Mutating a minibinder against a RelE/ParE family protein

The surface covered by this binder was a stretch of beta strands with neighboring loops and the edge of a helix, where hydrophobic and aromatic side chains lay among acidic and basic ones. It belonged to the target, a plasmid stabilization system protein of the RelE/ParE family from Coprobacillaceae.

Target sequence: MAYKVFLDKEVIYKLDQIDKYCINHYNNYSFGKKLFNQIERVRSTIQYNPRLYPEIRPYHHKIVLSGLGYKLYYIVDDYNSVIVIYRLMKFYERY

Starting minibinder, 75 residues: MSEELRELLKSKGLSVAAQVEGTVYLKDDEGRVVAIVYKKGVRILDPPSGVSYEEFKEALEEVKPKIIKYLEELE

Structure prediction before any mutation:
């Protein structure tokens, strides 16, 4: 049975901001699409395999999006069969 | 959700990361999911930085009944 995978609205907003930045400053229309596509692949994978990526704290998992310079964080709620992707961070990004 | 509940959460450094089928996922000011509120209770995942588990538990006791009431009204 597949888990329902949700993204925090702030993650969605950050994706949009990254895409706009790459377009406006580098004339790069492909990076934002690559990042979005990779995140969609993660969603498709973890819905069936919630624990595929390392658990860094109880319930919390971290995914390195190799080649893109970003990492993704999510929690797994087995009680409701829900996954929440709550953080998208660039390597070495300060909070 | 009501403005009052949103303001109460904000006063505790909390906001909603997601809401799914009678469950609310709370995040702190750093964006980490720190608690899950179900109809029957609350689960603390990882207290906000600089907040002890007991301090966070007390903060959640204030918000939990209001969140549960909000969820019940949506049924």
């Amino acid at each position: 049975m597949a888990y329902k995978v949700f993204l925090d609205k702030e993650v969605i907003y950050k994706l949009d901001q990254i895409d706009k930045y790459c377009i406006n400053h580098y004339n790069n229309y492909s990076f934002g699409k690559k990042l979005f596509n990779q995140i969609e692949r993660v969603r498709s994978t973890i819905q069936y395999n919630p624990r595929l990526y390392p658990e860094i704290r109880p319930y919390h998992h971290k995914i390195v999006l190799s080649g893109l310079g970003y990492k993704l964080y999510y929690i797994v709620d087995d009680y409701n069969s829900v996954i929440v992707i709550y953080r998208l961070m660039k390597f070495y990004e300060r909070y | 959700m009501s403005e009052e509940l949103r303001e109460l959460l904000k006063s505790k450094g909390l906001s909603v990361a997601a809401q799914v089928e009678g469950t609310v996922y709370l995040k702190d000011d750093e964006g980490r999911v720190v608690a899950i509120v179900y109809k029957k209770g609350v689960r603390i995942l990882d207290p906000p930085s600089g907040v002890s588990y007991e301090e966070f538990k007390e903060a959640l006791e204030e918000v939990k009944p209001k969140i549960i009431k909000y969820l019940e009204e949506l049924e």

Nothing was measured at the bench: all structures and effects on binding were computed. Each trial made one mutation in the running best, which at first was the starting design. Mutated positions always refer to the binder.

Trial 1. The mutation was A to I at position 18, in the binder's first strand, where alanine rested against target V84. Predicted binding rose, and I18 was carried forward. Isoleucine kept that contact and also reached target F6, while binder R43 left target Y59. The larger, branched side chain probably covered this hydrophobic patch more fully.

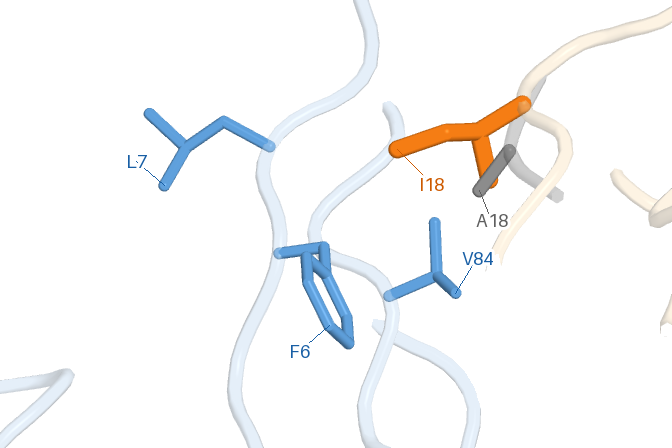
A to I at position 18, with the old side chain gray, the new one orange, and target F6, L7 and V84 blue. These views use one predicted model apiece and draw its polar contacts as dashes; some don't hold up in repeat predictions, and the text doesn't count them.

Trial 2. Next door, A to R at position 17 replaced an alanine that only grazed target D8 and K9. This variant was expected to bind far more weakly than the running best. It could not be placed reliably on the target. Although arginine might in principle pair with target D8, there may have been too little room for it.

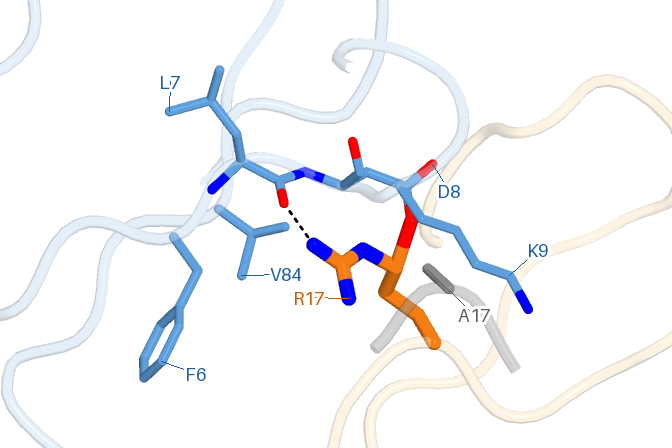
A to R at position 17, with target F6, L7, D8, K9 and V84.

Trial 3. A to Y at position 17 put an aromatic ring in place of the same alanine beside target D8 and K9. Binding was predicted to be severely impaired, and again no trustworthy arrangement emerged. Since tyrosine is uncharged, bulk seemed a better explanation than charge.

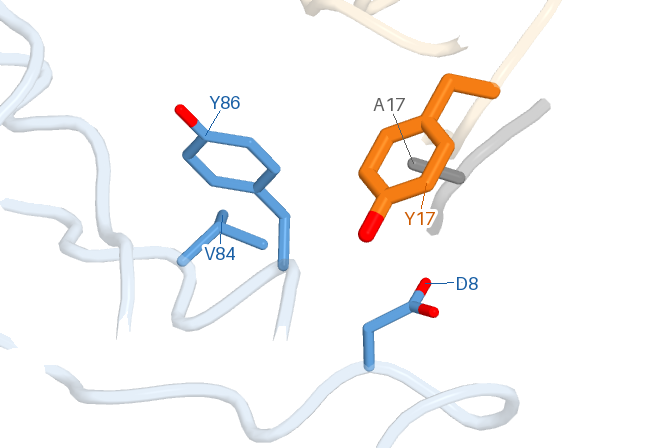
A to Y at position 17, with target D8, V84 and Y86.

Trial 4. K to F at position 27, in the second strand, replaced a lysine that formed a salt bridge with target D8. Modeling suggested much looser binding than for the running best. The variant's placement was uncertain, so its contacts could not be read. A nonpolar ring was probably a poor substitute for a positive charge facing an acidic patch.

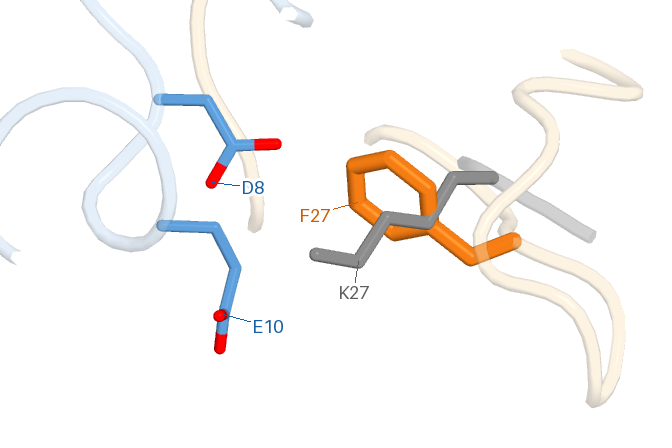
K to F at position 27, with the variant laid onto the earlier design's pose beside target D8 and E10.

Trial 5. E to L at position 30 was tried in a loop, where the glutamate's backbone hydrogen-bonded to target R87. Computed binding held about steady, and the mutation was not kept. Leucine made the same bond, as one might expect of an interaction that used the main chain.

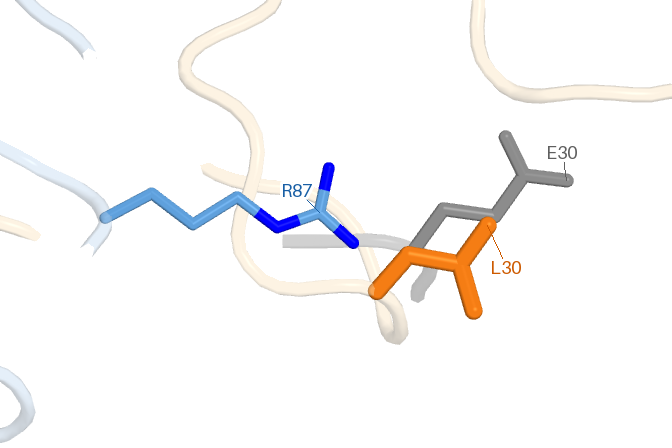
E to L at position 30, with target R87.

Trial 6. E to N at position 21 changed a loop glutamate that lay against target K4 and formed a salt bridge with it. Expected binding was on par with the running best, which stayed in place. Asparagine made no lasting target contact, while binder R32 settled against target Y86 and R87. Either the salt bridge was worth little, as is common near solvent, or the new packing offset its loss.

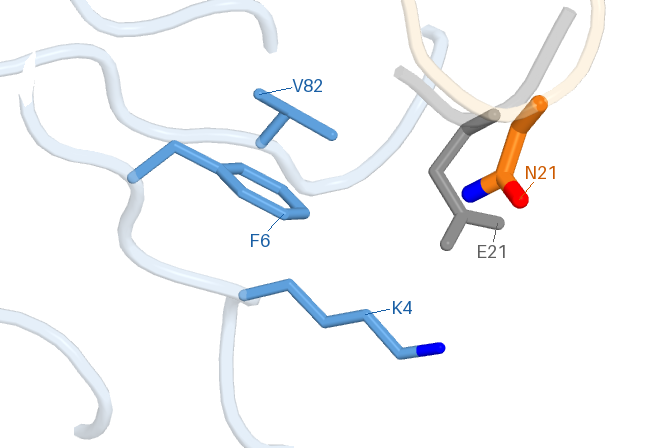
E to N at position 21, with target K4, F6 and V82.

Trial 7. L to K at position 45 replaced a loop leucine that touched target Y59 and I75. Predicted binding was roughly preserved, and leucine was retained. Lysine found no stable partner. Binder E21 lost its packing with target K4, and binder Y25 with target I75 and V82, but binder R43 reached target Y79. The leucine's contacts therefore seemed dispensable or replaceable.

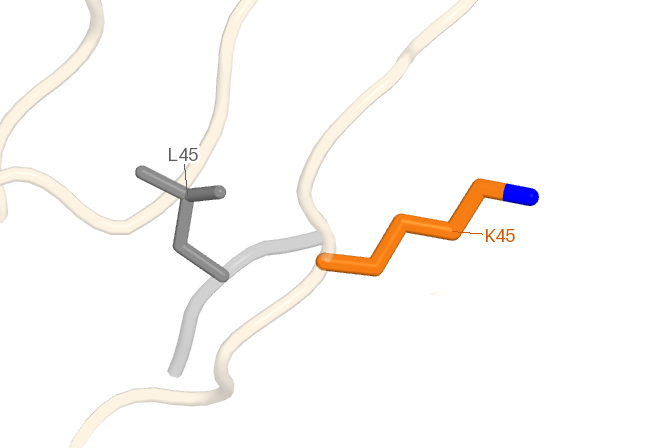
L to K at position 45, with the old binder laid onto the new pose and no target residue near enough to draw.

Trial 8. Y to D at position 38 changed a loop tyrosine that hydrogen-bonded to target D77 and lay against target D77, Y79 and N80. The modeled complex suggested little change in binding, and tyrosine stayed. Aspartate only brushed target N80. However, binder R43 gained a salt bridge to target D77 and contact with target Y79, and binder R32 met target Y86. These gains may have compensated for the missing ring.

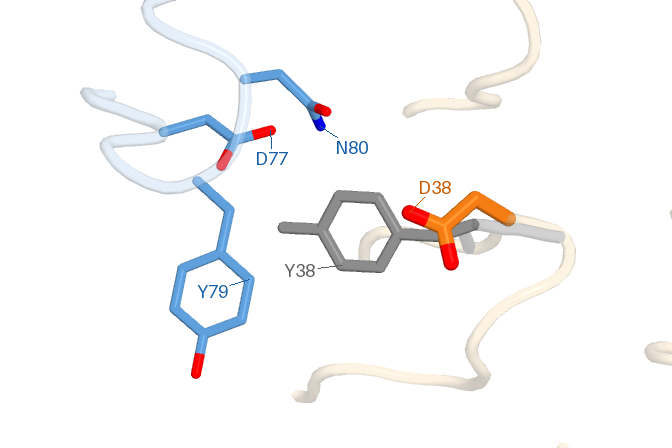
Y to D at position 38, with target D77, Y79 and N80.

Trial 9. A to H at position 17 was tried on the alanine that lightly touched target D8 and K9. Predicted binding dropped sharply, and the complex had no dependable geometry. Histidine, like arginine and tyrosine, is much larger than alanine, which supported crowding as the cause.

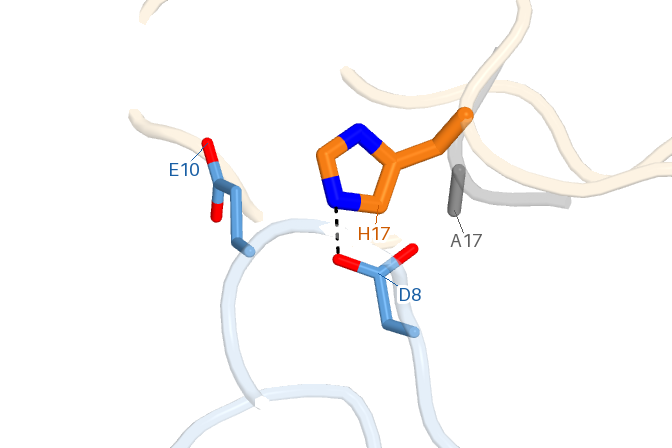
A to H at position 17, with target D8 and E10.

Trial 10. L to F at position 45 exchanged the leucine against target Y59 and I75 for an aromatic residue. Binding was expected to be far weaker than the running best's. Phenylalanine touched the same partners and binder R43 gained target Y79, but binder I36 lost its packing with target D77, and binder Y38 with target Y79. The rigid ring may have shifted its neighbors, whereas flexible lysine could turn away, though the contacts hardly explained so large a loss.

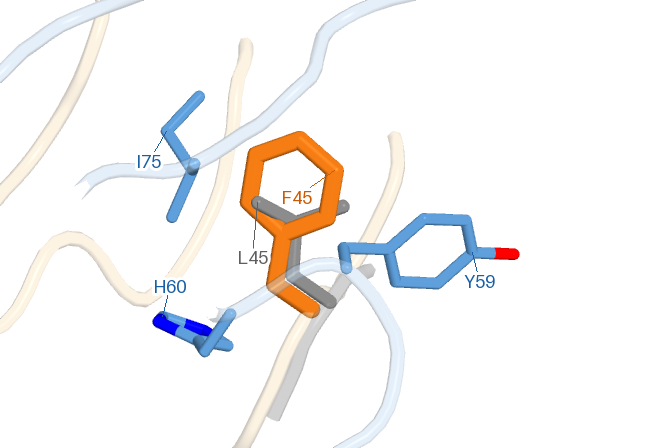
L to F at position 45, with target Y59, H60 and I75.

Trial 11. R to Y at position 32 replaced a loop arginine that sat near another positive charge, target R87. Predicted binding improved, and Y32 joined I18 in the running best. Tyrosine lay against target R57, Y86 and R87 and hydrogen-bonded to that R87. Elsewhere, binder I18 reached target D8, binder E21 reached target V82, and binder R43 hydrogen-bonded to target Y59, while binder L45 left target I75. The likely benefit was trading repulsion for a neutral ring suited to packing against arginines.

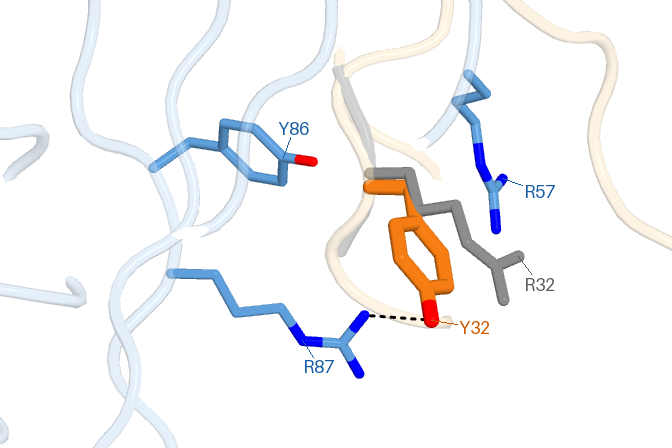
R to Y at position 32, with target R57, Y86 and R87.

Trial 12. E to D at position 30 shortened the loop residue whose backbone bonded to target R87. The modeled complex suggested essentially unchanged binding, so glutamate remained. The bond persisted with aspartate, as it had with leucine, implying that the side chain mattered little.

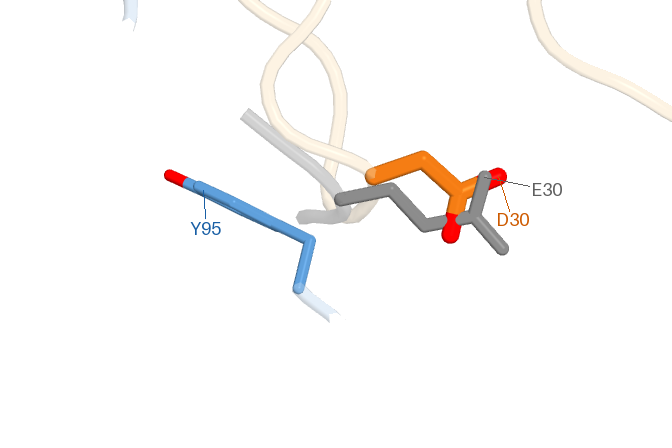
E to D at position 30, with target Y95.

Trial 13. G to M at position 31 was tried on a loop glycine in glancing contact with target Y86, R87 and Y95. Computed binding fell steeply, and no convincing placement was found. Methionine may have collided with the target, or the loop may have needed a backbone shape that glycine adopts more easily.

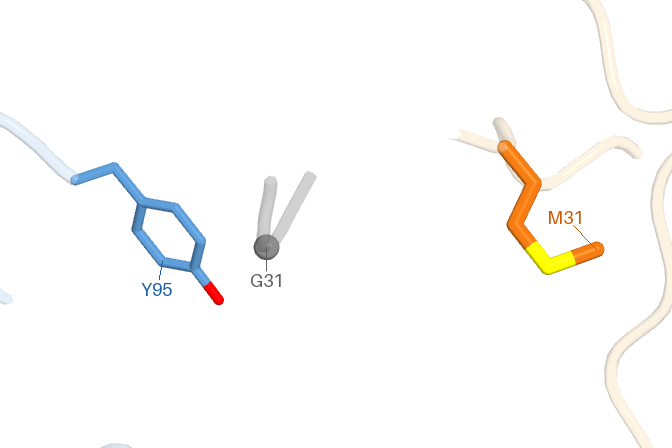
G to M at position 31, with the variant laid onto the earlier design's pose beside target Y95.

Trial 14. G to F at position 41 changed another loop glycine, this one without persistent target contact. The variant was expected to bind more strongly than the running best, and F41 was carried forward. The ring rested on target Y79, and binder Y32 gained target H60, although binder R43 left target Y59 and binder L45 left target H60. New aromatic packing probably outweighed those losses.

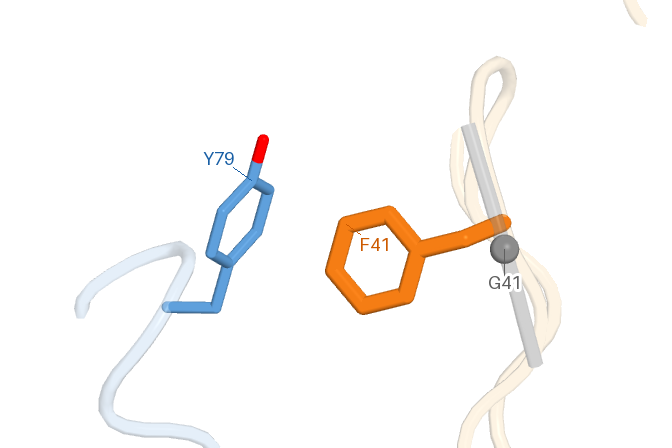
G to F at position 41, with target Y79.

Trial 15. Y to R at position 32 restored the original residue, removing a tyrosine that touched target R57, H60, Y86 and R87 and hydrogen-bonded to the last. Predicted binding was impaired, so tyrosine stayed. Arginine lost those interactions and sat near the like charge of target R57. Binder I18, E21 and K27 also lost some packing, though binder R43 regained target Y59. This reinforced the inference that the basic patch preferred a neutral ring.

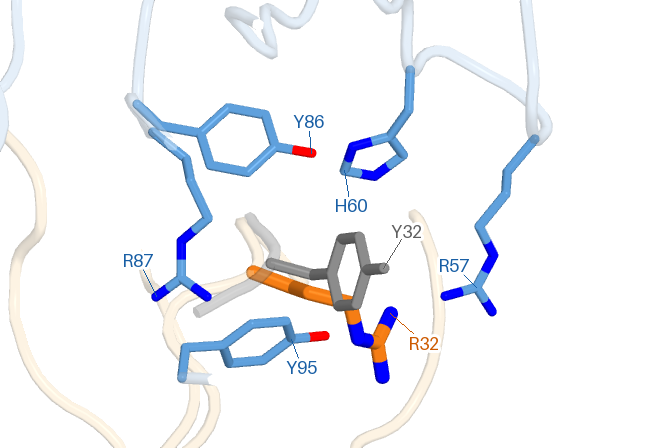
Y to R at position 32, with target R57, H60, Y86, R87 and Y95.

Trial 16. Y to K at position 38 replaced the tyrosine that bonded to target D77 and nestled against target D77, Y79 and N80. The modeled complex suggested much looser binding. Lysine made only a hydrogen bond to target N80, while binder T23 lost its own bond to that residue. Among other shifts, binder R43 engaged target Y79, but without the salt bridge to target D77 seen in trial 8. The ring's loss apparently went insufficiently compensated.

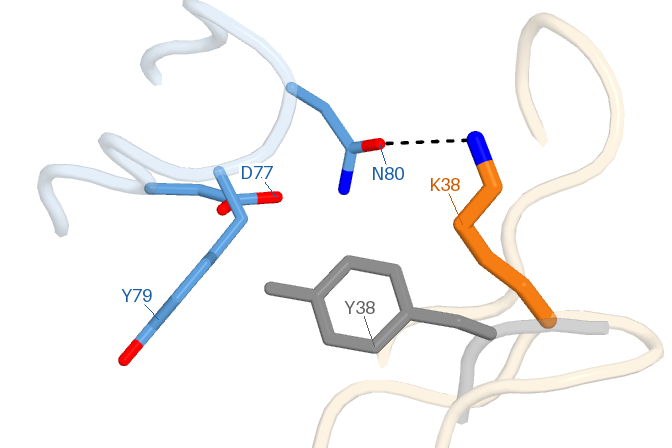
Y to K at position 38, with target D77, Y79 and N80.

Trial 17. Y to L at position 38 was tried on the same tyrosine against target D77, Y79 and N80. Predicted binding dropped greatly. Leucine touched only target Y79, and binder I18, K27 and Y32 each lost some packing. Hydrophobic contact alone seemed inadequate: tyrosine and the tolerated aspartate variant both supplied a polar link to target D77, the latter through binder R43. Aspartate had been tested in an earlier running best, however, so the comparison was imperfect.

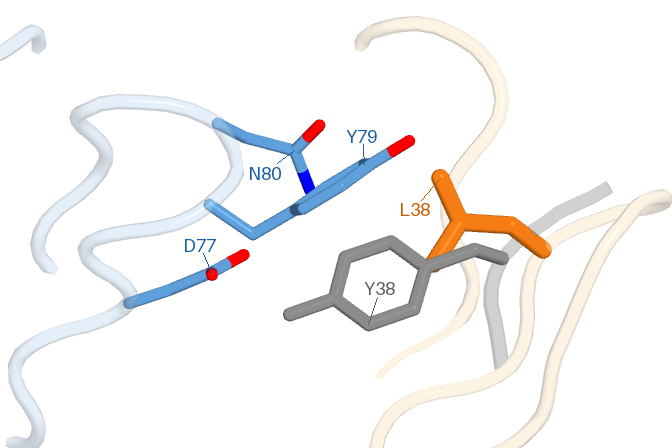
Y to L at position 38, with target D77, Y79 and N80.

Trial 18. I to H at position 36, in the third strand, replaced an isoleucine lying against target D77. Expected binding was weaker than the running best's. Histidine kept that contact, but binder I18 left target D8, and binder K27 lost both its packing with target Y86 and its hydrogen bond to that residue's backbone. Losing a beta-branched residue may have subtly shifted the sheet; the local contact offered no explanation.

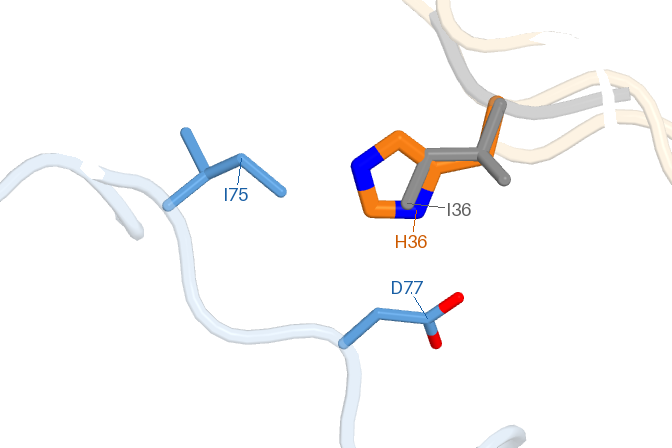
I to H at position 36, with target I75 and D77.

Trial 19. K to T at position 27 replaced a lysine that by now formed salt bridges with target D8 and E10, touched target Y86 and hydrogen-bonded to its backbone. Binding was predicted to be badly impaired. Threonine held no stable contact, and binder E21, Y25 and Y32 also lost interactions. Together with the phenylalanine result, this suggested a need for both reach and positive charge.

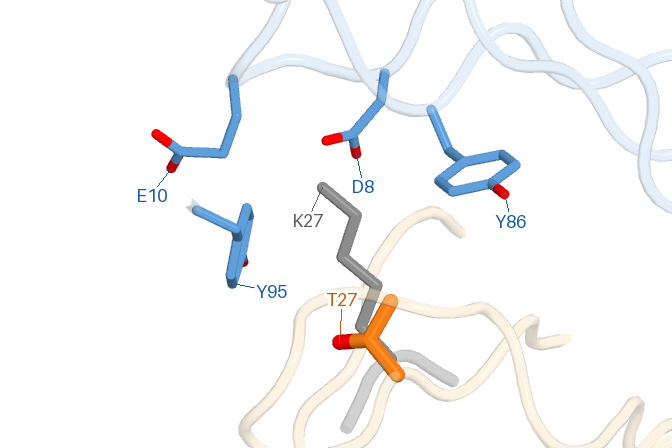
K to T at position 27, with target D8, E10, Y86 and Y95.

The best design overall came from trial 14 and combined A to I at position 18, R to Y at position 32 and G to F at position 41. It was predicted to bind far better than the starting design, and its interface was modeled with confidence.

Final sequence: MSEELRELLKSKGLSVAIQVEGTVYLKDDEGYVVAIVYKKFVRILDPPSGVSYEEFKEALEEVKPKIIKYLEELE

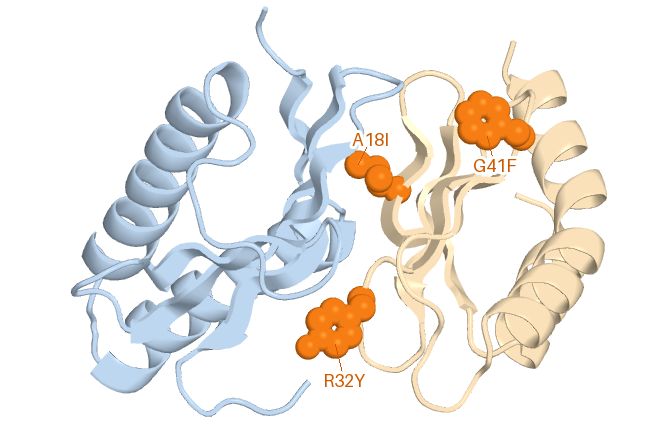
The whole final complex, with the target pale blue, the binder pale orange, and side chains that differ from the start as orange spheres.

Against this target, the predictions favored a branched hydrophobic residue at binder position 18 over target F6 and V84, and lysine at 27 facing target D8 and E10. They also favored tyrosine at 32 among target R57, Y86 and R87, isoleucine at 36 and tyrosine at 38 beside target D77, and phenylalanine at 41 against target Y79. Binder Y25 and V33 also sat in the interface, both against target I75, but were never varied. Positions 21 and 30 tolerated the substitutions tried, and 45 accepted lysine as well as leucine.

The predictions favored keeping binder positions 17 and 31 small. They argued against arginine at 32, phenylalanine at 45, histidine at 36, an uncharged residue at 27, and removing the tyrosine at 38 without another polar link to target D77 taking its place.